# Reshaping an antibody interface on a bacterial carrier domain

The surface covered by this antibody Fv, on a bacterial carrier domain-containing protein, was built from helices and loops, with a hydrophobic middle and acidic edges.

Target sequence: MNKQHVIDDLYLIMKDDMQLPHMDQFHANARLNQDLYLDSVQFLQLLLNLELKKGYNIPDDALSGEAFVSVDSLAEFLLSLQQEAV

Starting antibody: VH: QVQLQQSGPRLVRPSQTLSLTCAISGDSVSSTSVEWSWIRQSPSRGLEWLGRTYYRGSWYNDYAVSVKSRITVNPDTSRNQFTLQLNSVTPEDTALYYCARVTFGGGTVFPMFDYWGQGTLVTVSS VL: QSALTQPASVSGSPGQSITISCTGTSSDRRGRSFVSWYQQHPDKAPKVLLYEVSKRASGVSSRFSGSKSGNTASLTISGLQAEDQADYHCSSVNLPRKYVFGGGTKLTVL

Folding the sequences together gives this model.
């Protein structure tokens, strides 16, 4: 698993499972709120889908605001959590 | 500077519709970076979020489960305001009603209610 | 019933530190990362103090700090002053309720 794999998973979940609007604006540097219009409720749903459909490990205590600015920063954060899993 | 100015009647009879307006200055109701919410406050329930409206290329609404069958929140872009309508009110709907803006600090997904209206005490009584 | 539980009241003397808790259910644990805190003086609208657990809103004194552990977020007010006497509310996000508020805490400065 690498960062691009995580970005691809983010795209598929947001596009196909969540059917979010504005997915034509999706790219690594897209800002989650300002460009993709992801709100806190949709963000919680995104995390749940990653766990249930893609098997990500996302501990409740690990969430950090700096990681949740862009697609790239979220993907890097998620990747780091999978590499720490036992 | 963002200001939210509320208006509407202070006394409503049971079974009628409670209707309030929140006029916005210093921002646009159609801003794609914020949300517009109604919250009420009573001694028995404290602060209670009721619903929101927001623009993200289209208009969206979300409502609290407790009032979902009776509530409507509508934007009015021509007057730069948004409204609350709560149908079939009972004395349990007596509360201090606030409108508020929700913004997301630092461009993240973390919300805060950063500007509030002055509050409107609505009494539901016969 | 509020989804977030706060103590009904707390008190402290000027110069002391006090902590106000905000506890959710285990099913809403992830929502604790979205906690924000509000100060409300009598007859006034709430004013945001903190968001994202511990980040201060613009113009808010560094005497206000926040943390979380497990299902509980906490607001700490250090160097307590008379003007801190107010009601304090926490707010969070959960599915399916969207935004939720705690029951509120009345702080008395003795």
């Amino acid at each position: 698993m690498n960062k691009q794999h995580v970005i691809d998973d983010l795209y598929l979940i947001m596009k196909d499972d969540m059917q979010l609007p504005h997915m034509d604006q999706f790219h690594a540097n897209a800002r989650l709120n300002q460009d993709l219009y992801l709100d806190s409720v949709q963000f919680l749903q995104l995390l749940l889908n990653l766990e249930l459909k893609k098997g990500y490990n996302i501990p409740d205590d690990a969430l950090s605001g700096e990681a949740f600015v862009s697609v790239d920063s979220l993907a890097e954060f998620l990747l780091s959590l999978q590499q720490e899993a036992v | 500077q963002v200001q939210l100015q509320q208006s509407g009647p202070r006394l409503v009879r049971p079974s009628q519709t409670l209707s309030l307006t929140c006029a916005i200055s210093g921002d646009s109701v159609s801003s794609t970076s914020v949300e517009w919410s109604w919250i009420r406050q009573s001694p028995s329930r404290g602060l209670e979020w009721l619903g929101r409206t927001y623009y993200r290329g289209s208009w969206y609404n979300d409502y609290a489960v407790s009032v979902k069958s009776r509530i409507t929140v509508n934007p009015d872009t021509s007057r730069n305001q948004f409204t609350l309508q709560l149908n079939s009110v009972t004395p349990e709907d007596t509360a201090l009603y606030y409108c508020a803006r929700v913004t997301f600090g630092g461009g993240t997904v973390f919300p805060m209610f950063d500007y509030w209206g002055q509050g409107t005490l609505v009494t539901v009584s016969s | 019933q509020s989804a977030l539980t706060q103590p009904a009241s707390v008190s402290g003397s000027p110069g002391q530190s006090i902590t106000i808790s905000c506890t959710g259910t285990s099913s809403d644990r992830r929502g604790r990362s979205f906690v924000s805190w509000y100060q409300q003086h009598p007859d006034k609208a709430p004013k945001v103090l903190l968001y994202e657990v511990s980040k201060r809103a613009s113009g808010v004194s560094s005497r206000f700090s926040g943390s979380k552990s497990g299902n509980t977020a906490s607001l700490t007010i250090s160097g307590l002053q008379a003007e801190d006497q107010a009601d304090y509310h926490c707010s969070s996000v959960n599915l399916p309720r969207k935004y939720v508020f705690g029951g509120g805490t009345k702080l008395t400065v003795l």

All structures and binding outcomes here are computational predictions, not measurements, and experiments might disagree. Antibody residues carry the prefix H: (heavy chain) or L: (light chain), target residues have none, and numbering is sequential along each chain. Each mutant was built from, and compared with, the best design so far, called the working design.

## Mutant 1: L:G31

In CDR-L1, G to A at position L:31 was predicted to improve binding. The glycine had no steady contact with the target, whereas the alanine methyl group grazed L44, and nearby L:R29 gained a salt bridge with D60. Alanine is less flexible than glycine, so it may have steadied the loop. This mutant became the working design.

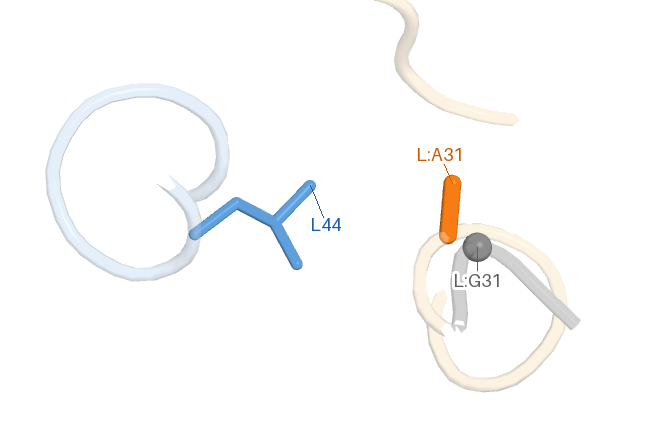
G to A at position L:31 near L44, with the old side chain gray, the new one orange and target residues blue. Throughout, dashed lines are the polar contacts of just the one model drawn; the text goes by what most predictions agree on, which may be fewer bonds.

## Mutant 2: H:T108, L:R29 and L:F34

Together, T to G at position H:108, R to P at position L:29 and F to L at position L:34 were predicted to be severely deleterious. The complex could no longer be modelled with confidence, so the new contacts were unknown. Previously, H:T108 had rested on G65, L:R29 had paired with D60, and L:F34 had covered S40, F43 and L44. Losing an aromatic ring over the hydrophobic patch was a plausible cause, though it was not isolated. The changes were discarded.

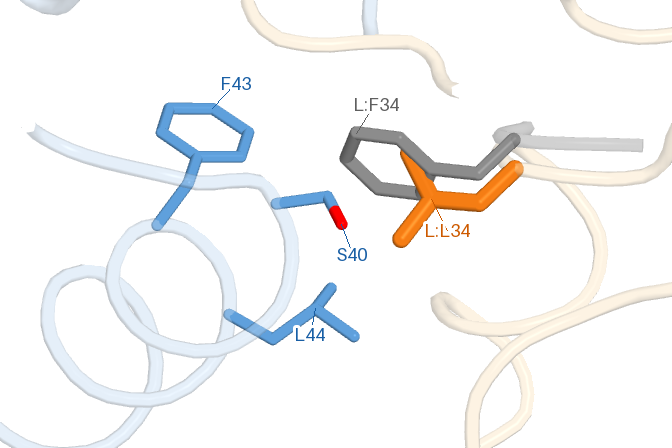
F to L at position L:34, with S40, F43 and L44.

## Mutant 3: H:Y54

In CDR-H2, Y to R at position H:54 was predicted to impair binding. The tyrosine had only brushed D39, and arginine formed a salt bridge with it, but L:R30 lost its packing against L44. These contacts did not clearly explain the result. The working design stayed as it was.

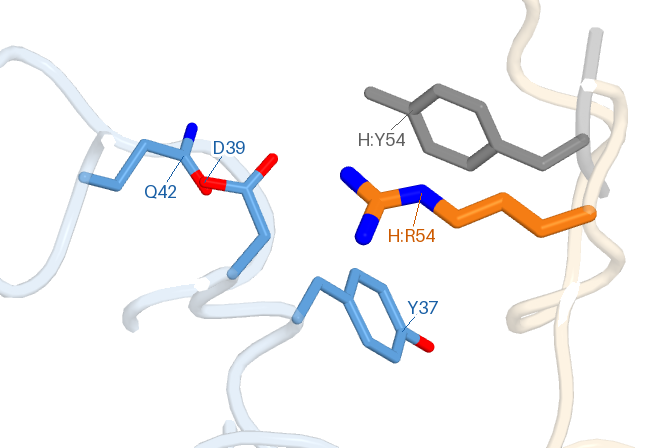
Y to R at position H:54, with Y37, D39 and Q42.

## Mutant 4: H:F104 and L:R29

The pairing of F to Y at position H:104 with R to K at position L:29 was predicted to be neutral. In CDR-H3, tyrosine kept the ring's contact with N33 and also reached D39. Lysine lay against D60 without the salt bridge that arginine had made. Both changes largely preserved side-chain character, and neither was kept.

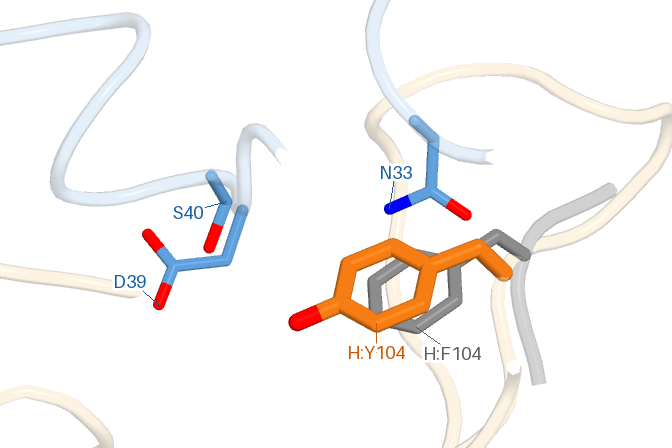
F to Y at position H:104, with N33, D39 and S40.

## Mutant 5: H:F104

Alone, F to Y at position H:104 was predicted to leave binding about the same. Tyrosine again added contact with D39 to the packing on N33, to no evident advantage. By comparison, the lysine in mutant 4 had probably mattered little too. The working design retained phenylalanine.

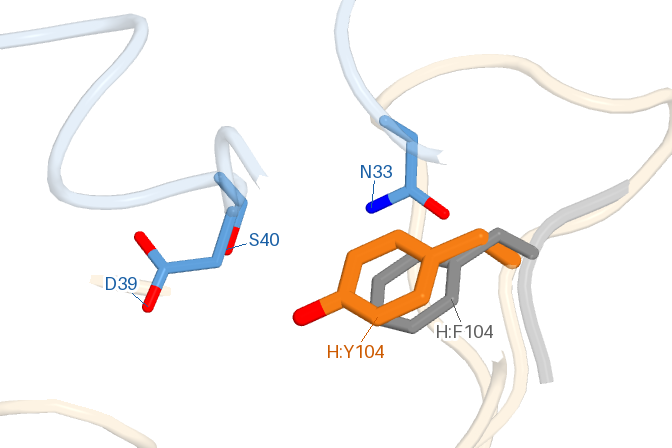
F to Y at position H:104 beside N33, D39 and S40.

## Mutant 6: L:E52, L:K55 and L:L95

Combining E to T at position L:52, K to Y at position L:55 and L to H at position L:95 was predicted to be deleterious. Threonine lost the glutamate's hydrogen bond to the G65 backbone, and tyrosine, like lysine before it, only skimmed that loop. Histidine still lay against V41 but exchanged packing on Q45 for a hydrogen bond, while L:R97 gained a salt bridge with D39. The new polar contacts may not have repaid the lost backbone bond and nonpolar packing. The mutant was set aside.

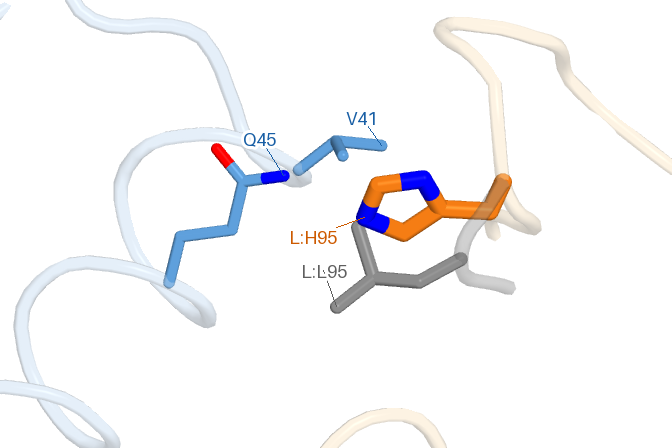
L to H at position L:95, with V41 and Q45.

## Mutant 7: H:F104, L:P96 and L:R97

Changing F to Y at position H:104, P to E at position L:96 and R to T at position L:97 was predicted to be beneficial. The contacts did not explain why: either ring at H:104 lay against N33, and neither CDR-L3 position touched the target steadily before or after. Since the tyrosine alone had been neutral, the light-chain pair probably contributed, perhaps through loop shape. All three changes were carried forward.

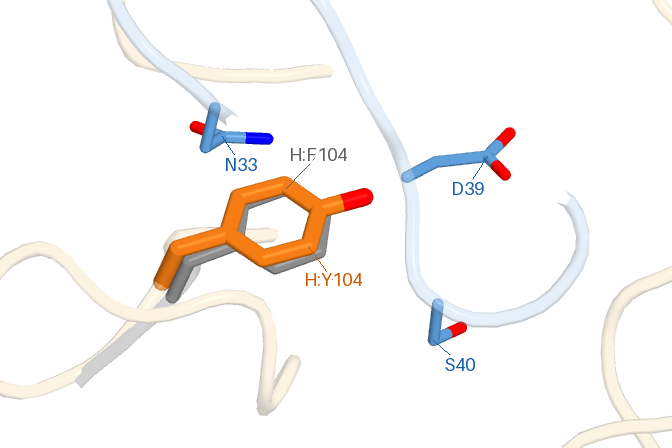
F to Y at position H:104, shown with N33, D39 and S40.

## Mutant 8: H:R52, H:T108 and H:V109

Impaired binding was predicted for R to Y at position H:52, T to Q at position H:108 and V to Y at position H:109. H:Y109 kept the valine's contact with F43 and added packing on F68 and a hydrogen bond to its backbone. However, H:52 lost its salt bridge with D39, H:108 left G65, and H:Y104 left N33. The salt bridge may have been the costly loss, since the arginine could offset repulsion between D39 and nearby H:E35. None of the changes was retained.

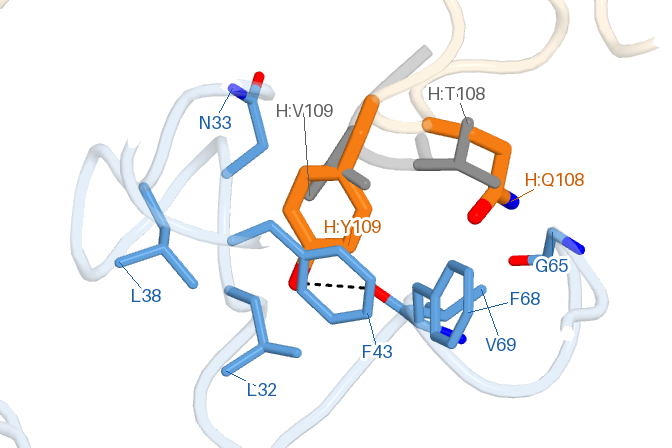
V to Y at position H:109 and T to Q at position H:108, with target residues including N33, F43, G65 and F68.

## Mutant 9: L:D28

The change D to L at position L:28 was predicted to be neutral. Neither residue made steady contact with the target, which probably explained why swapping a charge for a hydrocarbon mattered so little. The working design was unchanged.

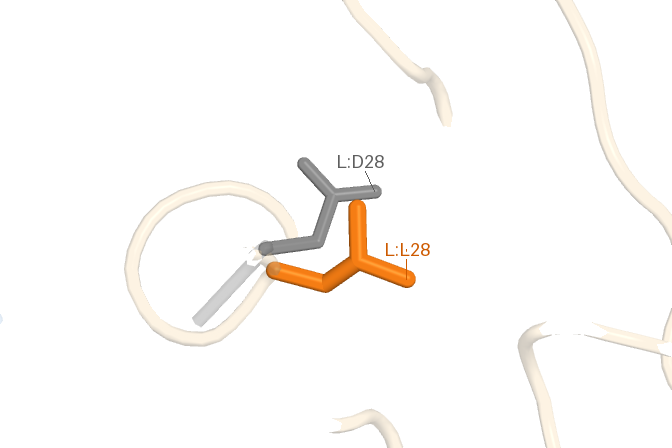
D to L at position L:28, with no target residue close enough to draw.

## Mutant 10: L:R29 and L:S33

With R to W at position L:29 and S to T at position L:33, predicted binding hardly moved. Tryptophan lay against D60, which arginine only grazed in this working design, and threonine preserved the serine's contact with L63. Both sites appeared to accept extra bulk without profiting from it. Neither change was adopted.

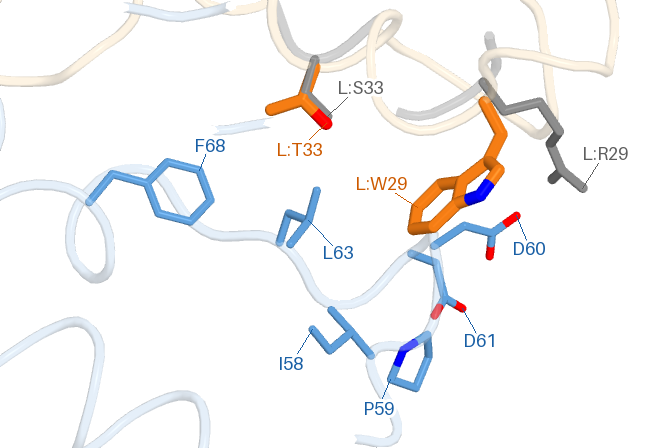
R to W at position L:29 and S to T at position L:33, with target residues including D60, D61 and L63.

## Mutant 11: H:Y54 and L:R32

Joining Y to R at position H:54 with R to M at position L:32 was predicted to improve binding. H:R54 formed a salt bridge with D39 where tyrosine had no steady contact, while neither residue at L:32 engaged the target. The same bridge had appeared in mutant 3 with the opposite outcome, so the gain presumably depended on the methionine or on the changes inherited from mutant 7. Both changes entered the working design.

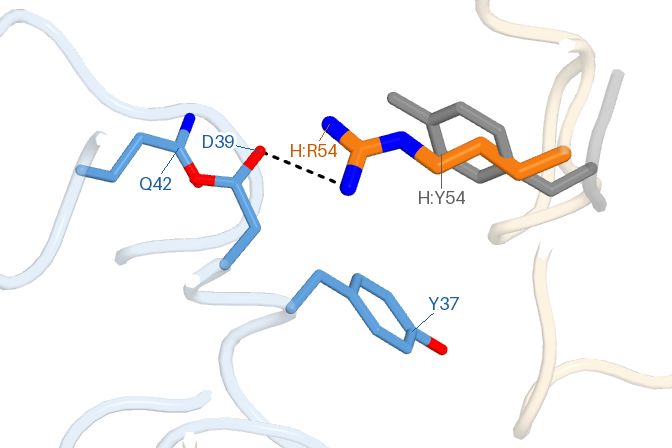
Y to R at position H:54 beside Y37, D39 and Q42.

## Mutant 12: H:Y104, H:T108 and L:A31

The set of Y to F at position H:104, T to S at position H:108 and A to G at position L:31 was predicted to be deleterious. H:104 still met N33 and L:31 still grazed L44, but serine made only glancing contacts where threonine had rested on G65. The D60 salt bridge passed from L:R29 to L:R30, which lost contact with L47. A loosened CDR-L1 would fit mutant 1, although the other changes could have shared the blame. The mutant was dropped.

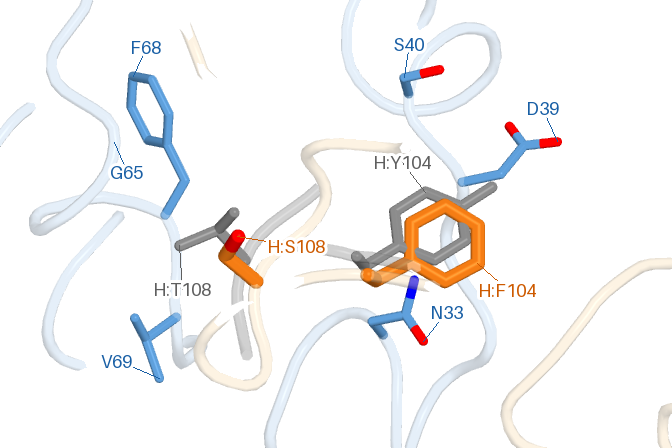
T to S at position H:108 and Y to F at position H:104, with target residues including N33, G65 and F68.

## Mutant 13: H:R54, H:T108 and L:R29

A neutral effect was predicted for R to N at position H:54, T to Q at position H:108 and R to S at position L:29. Asparagine gave up the D39 salt bridge, and serine replaced the D60 bridge with a hydrogen bond. Glutamine traded packing on G65 for light contact with N33 and the loop from G65 to V69. Either these bridges were dispensable or the new contacts compensated. The working design was retained.

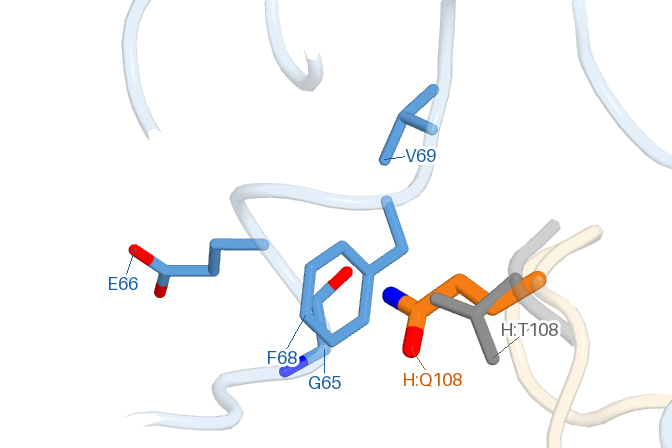
T to Q at position H:108, with G65, E66, F68 and V69.

## Mutant 14: H:G106, L:R29 and L:S33

Taken together, G to R at position H:106, R to N at position L:29 and S to P at position L:33 were predicted to be neutral. H:106 lost a faint contact with V69, and proline brushed L63 as serine had, though no longer D60. Asparagine stayed against D60 without a salt bridge, but L:R30 took over that bridge and gained packing on L44, possibly cushioning the loss. These changes were not kept.

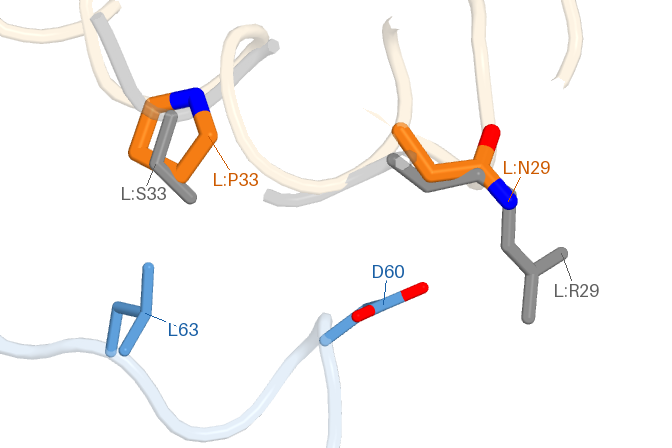
R to N at position L:29 and S to P at position L:33, with D60 and L63.

## Mutant 15: L:D28, L:E52 and L:K98

The combination of D to L at position L:28, E to R at position L:52 and K to V at position L:98 was predicted to be beneficial. L:28 still had no steady contact, and valine lay on V41 as lysine had. L:R52 gave up the G65 backbone hydrogen bond and lightly touched E66 and A67. H:T108 and H:F110 settled onto A67, the latter leaving G65. L:R29 lost its D60 bridge, and L:R30 shifted from L47 to L44.

A positive charge near E66 and a nonpolar partner for V41 could both have helped, but neither was tested alone. All three changes were kept.

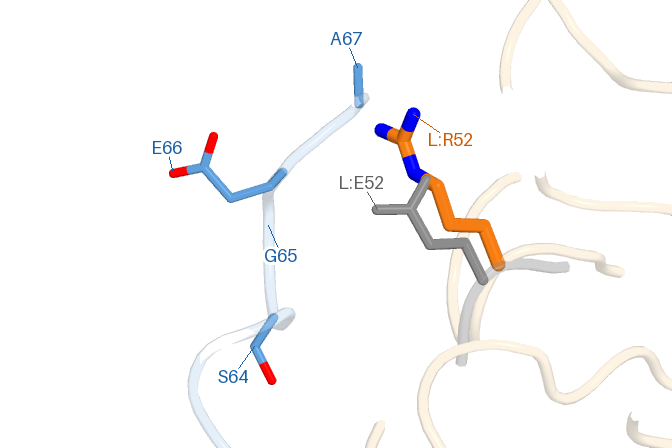
E to R at position L:52, with S64, G65, E66 and A67.

## What the predictions favored

Mutant 15 was the best design overall, predicted to bind far better than the starting antibody. It accumulated the changes of mutants 1, 7, 11 and 15.

Final antibody: VH: QVQLQQSGPRLVRPSQTLSLTCAISGDSVSSTSVEWSWIRQSPSRGLEWLGRTRYRGSWYNDYAVSVKSRITVNPDTSRNQFTLQLNSVTPEDTALYYCARVTYGGGTVFPMFDYWGQGTLVTVSS VL: QSALTQPASVSGSPGQSITISCTGTSSLRRAMSFVSWYQQHPDKAPKVLLYRVSKRASGVSSRFSGSKSGNTASLTISGLQAEDQADYHCSSVNLETVYVFGGGTKLTVL

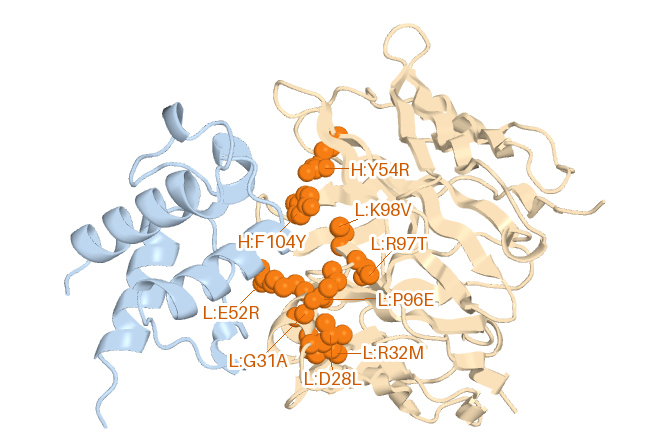
The whole final complex, with the target pale blue, the antibody pale orange and side chains that differ from the start as orange spheres.

The predictions favored aromatic and aliphatic side chains over the hydrophobic middle: L:F34 on F43 and L44, H:V109 on F43, H:F110 on A67 and F68, and L:L95 and L:V98 on V41. Basic residues met the acidic edges, with H:R52 at D39, L:R30 at E51 and D60, and L:K68 at D61, although none of these roles was tested singly. Alanine was preferred to glycine at L:31, while L:29 tolerated several side chains and H:104 accepted either aromatic ring tried.

Combinations that removed L:F34, H:R52 or L:L95 were disfavored, the first of them also placing proline at L:29 and glycine at H:108. An extra salt bridge did not guarantee better predicted binding: arginine at H:54 accompanied a loss in one setting and a gain in another.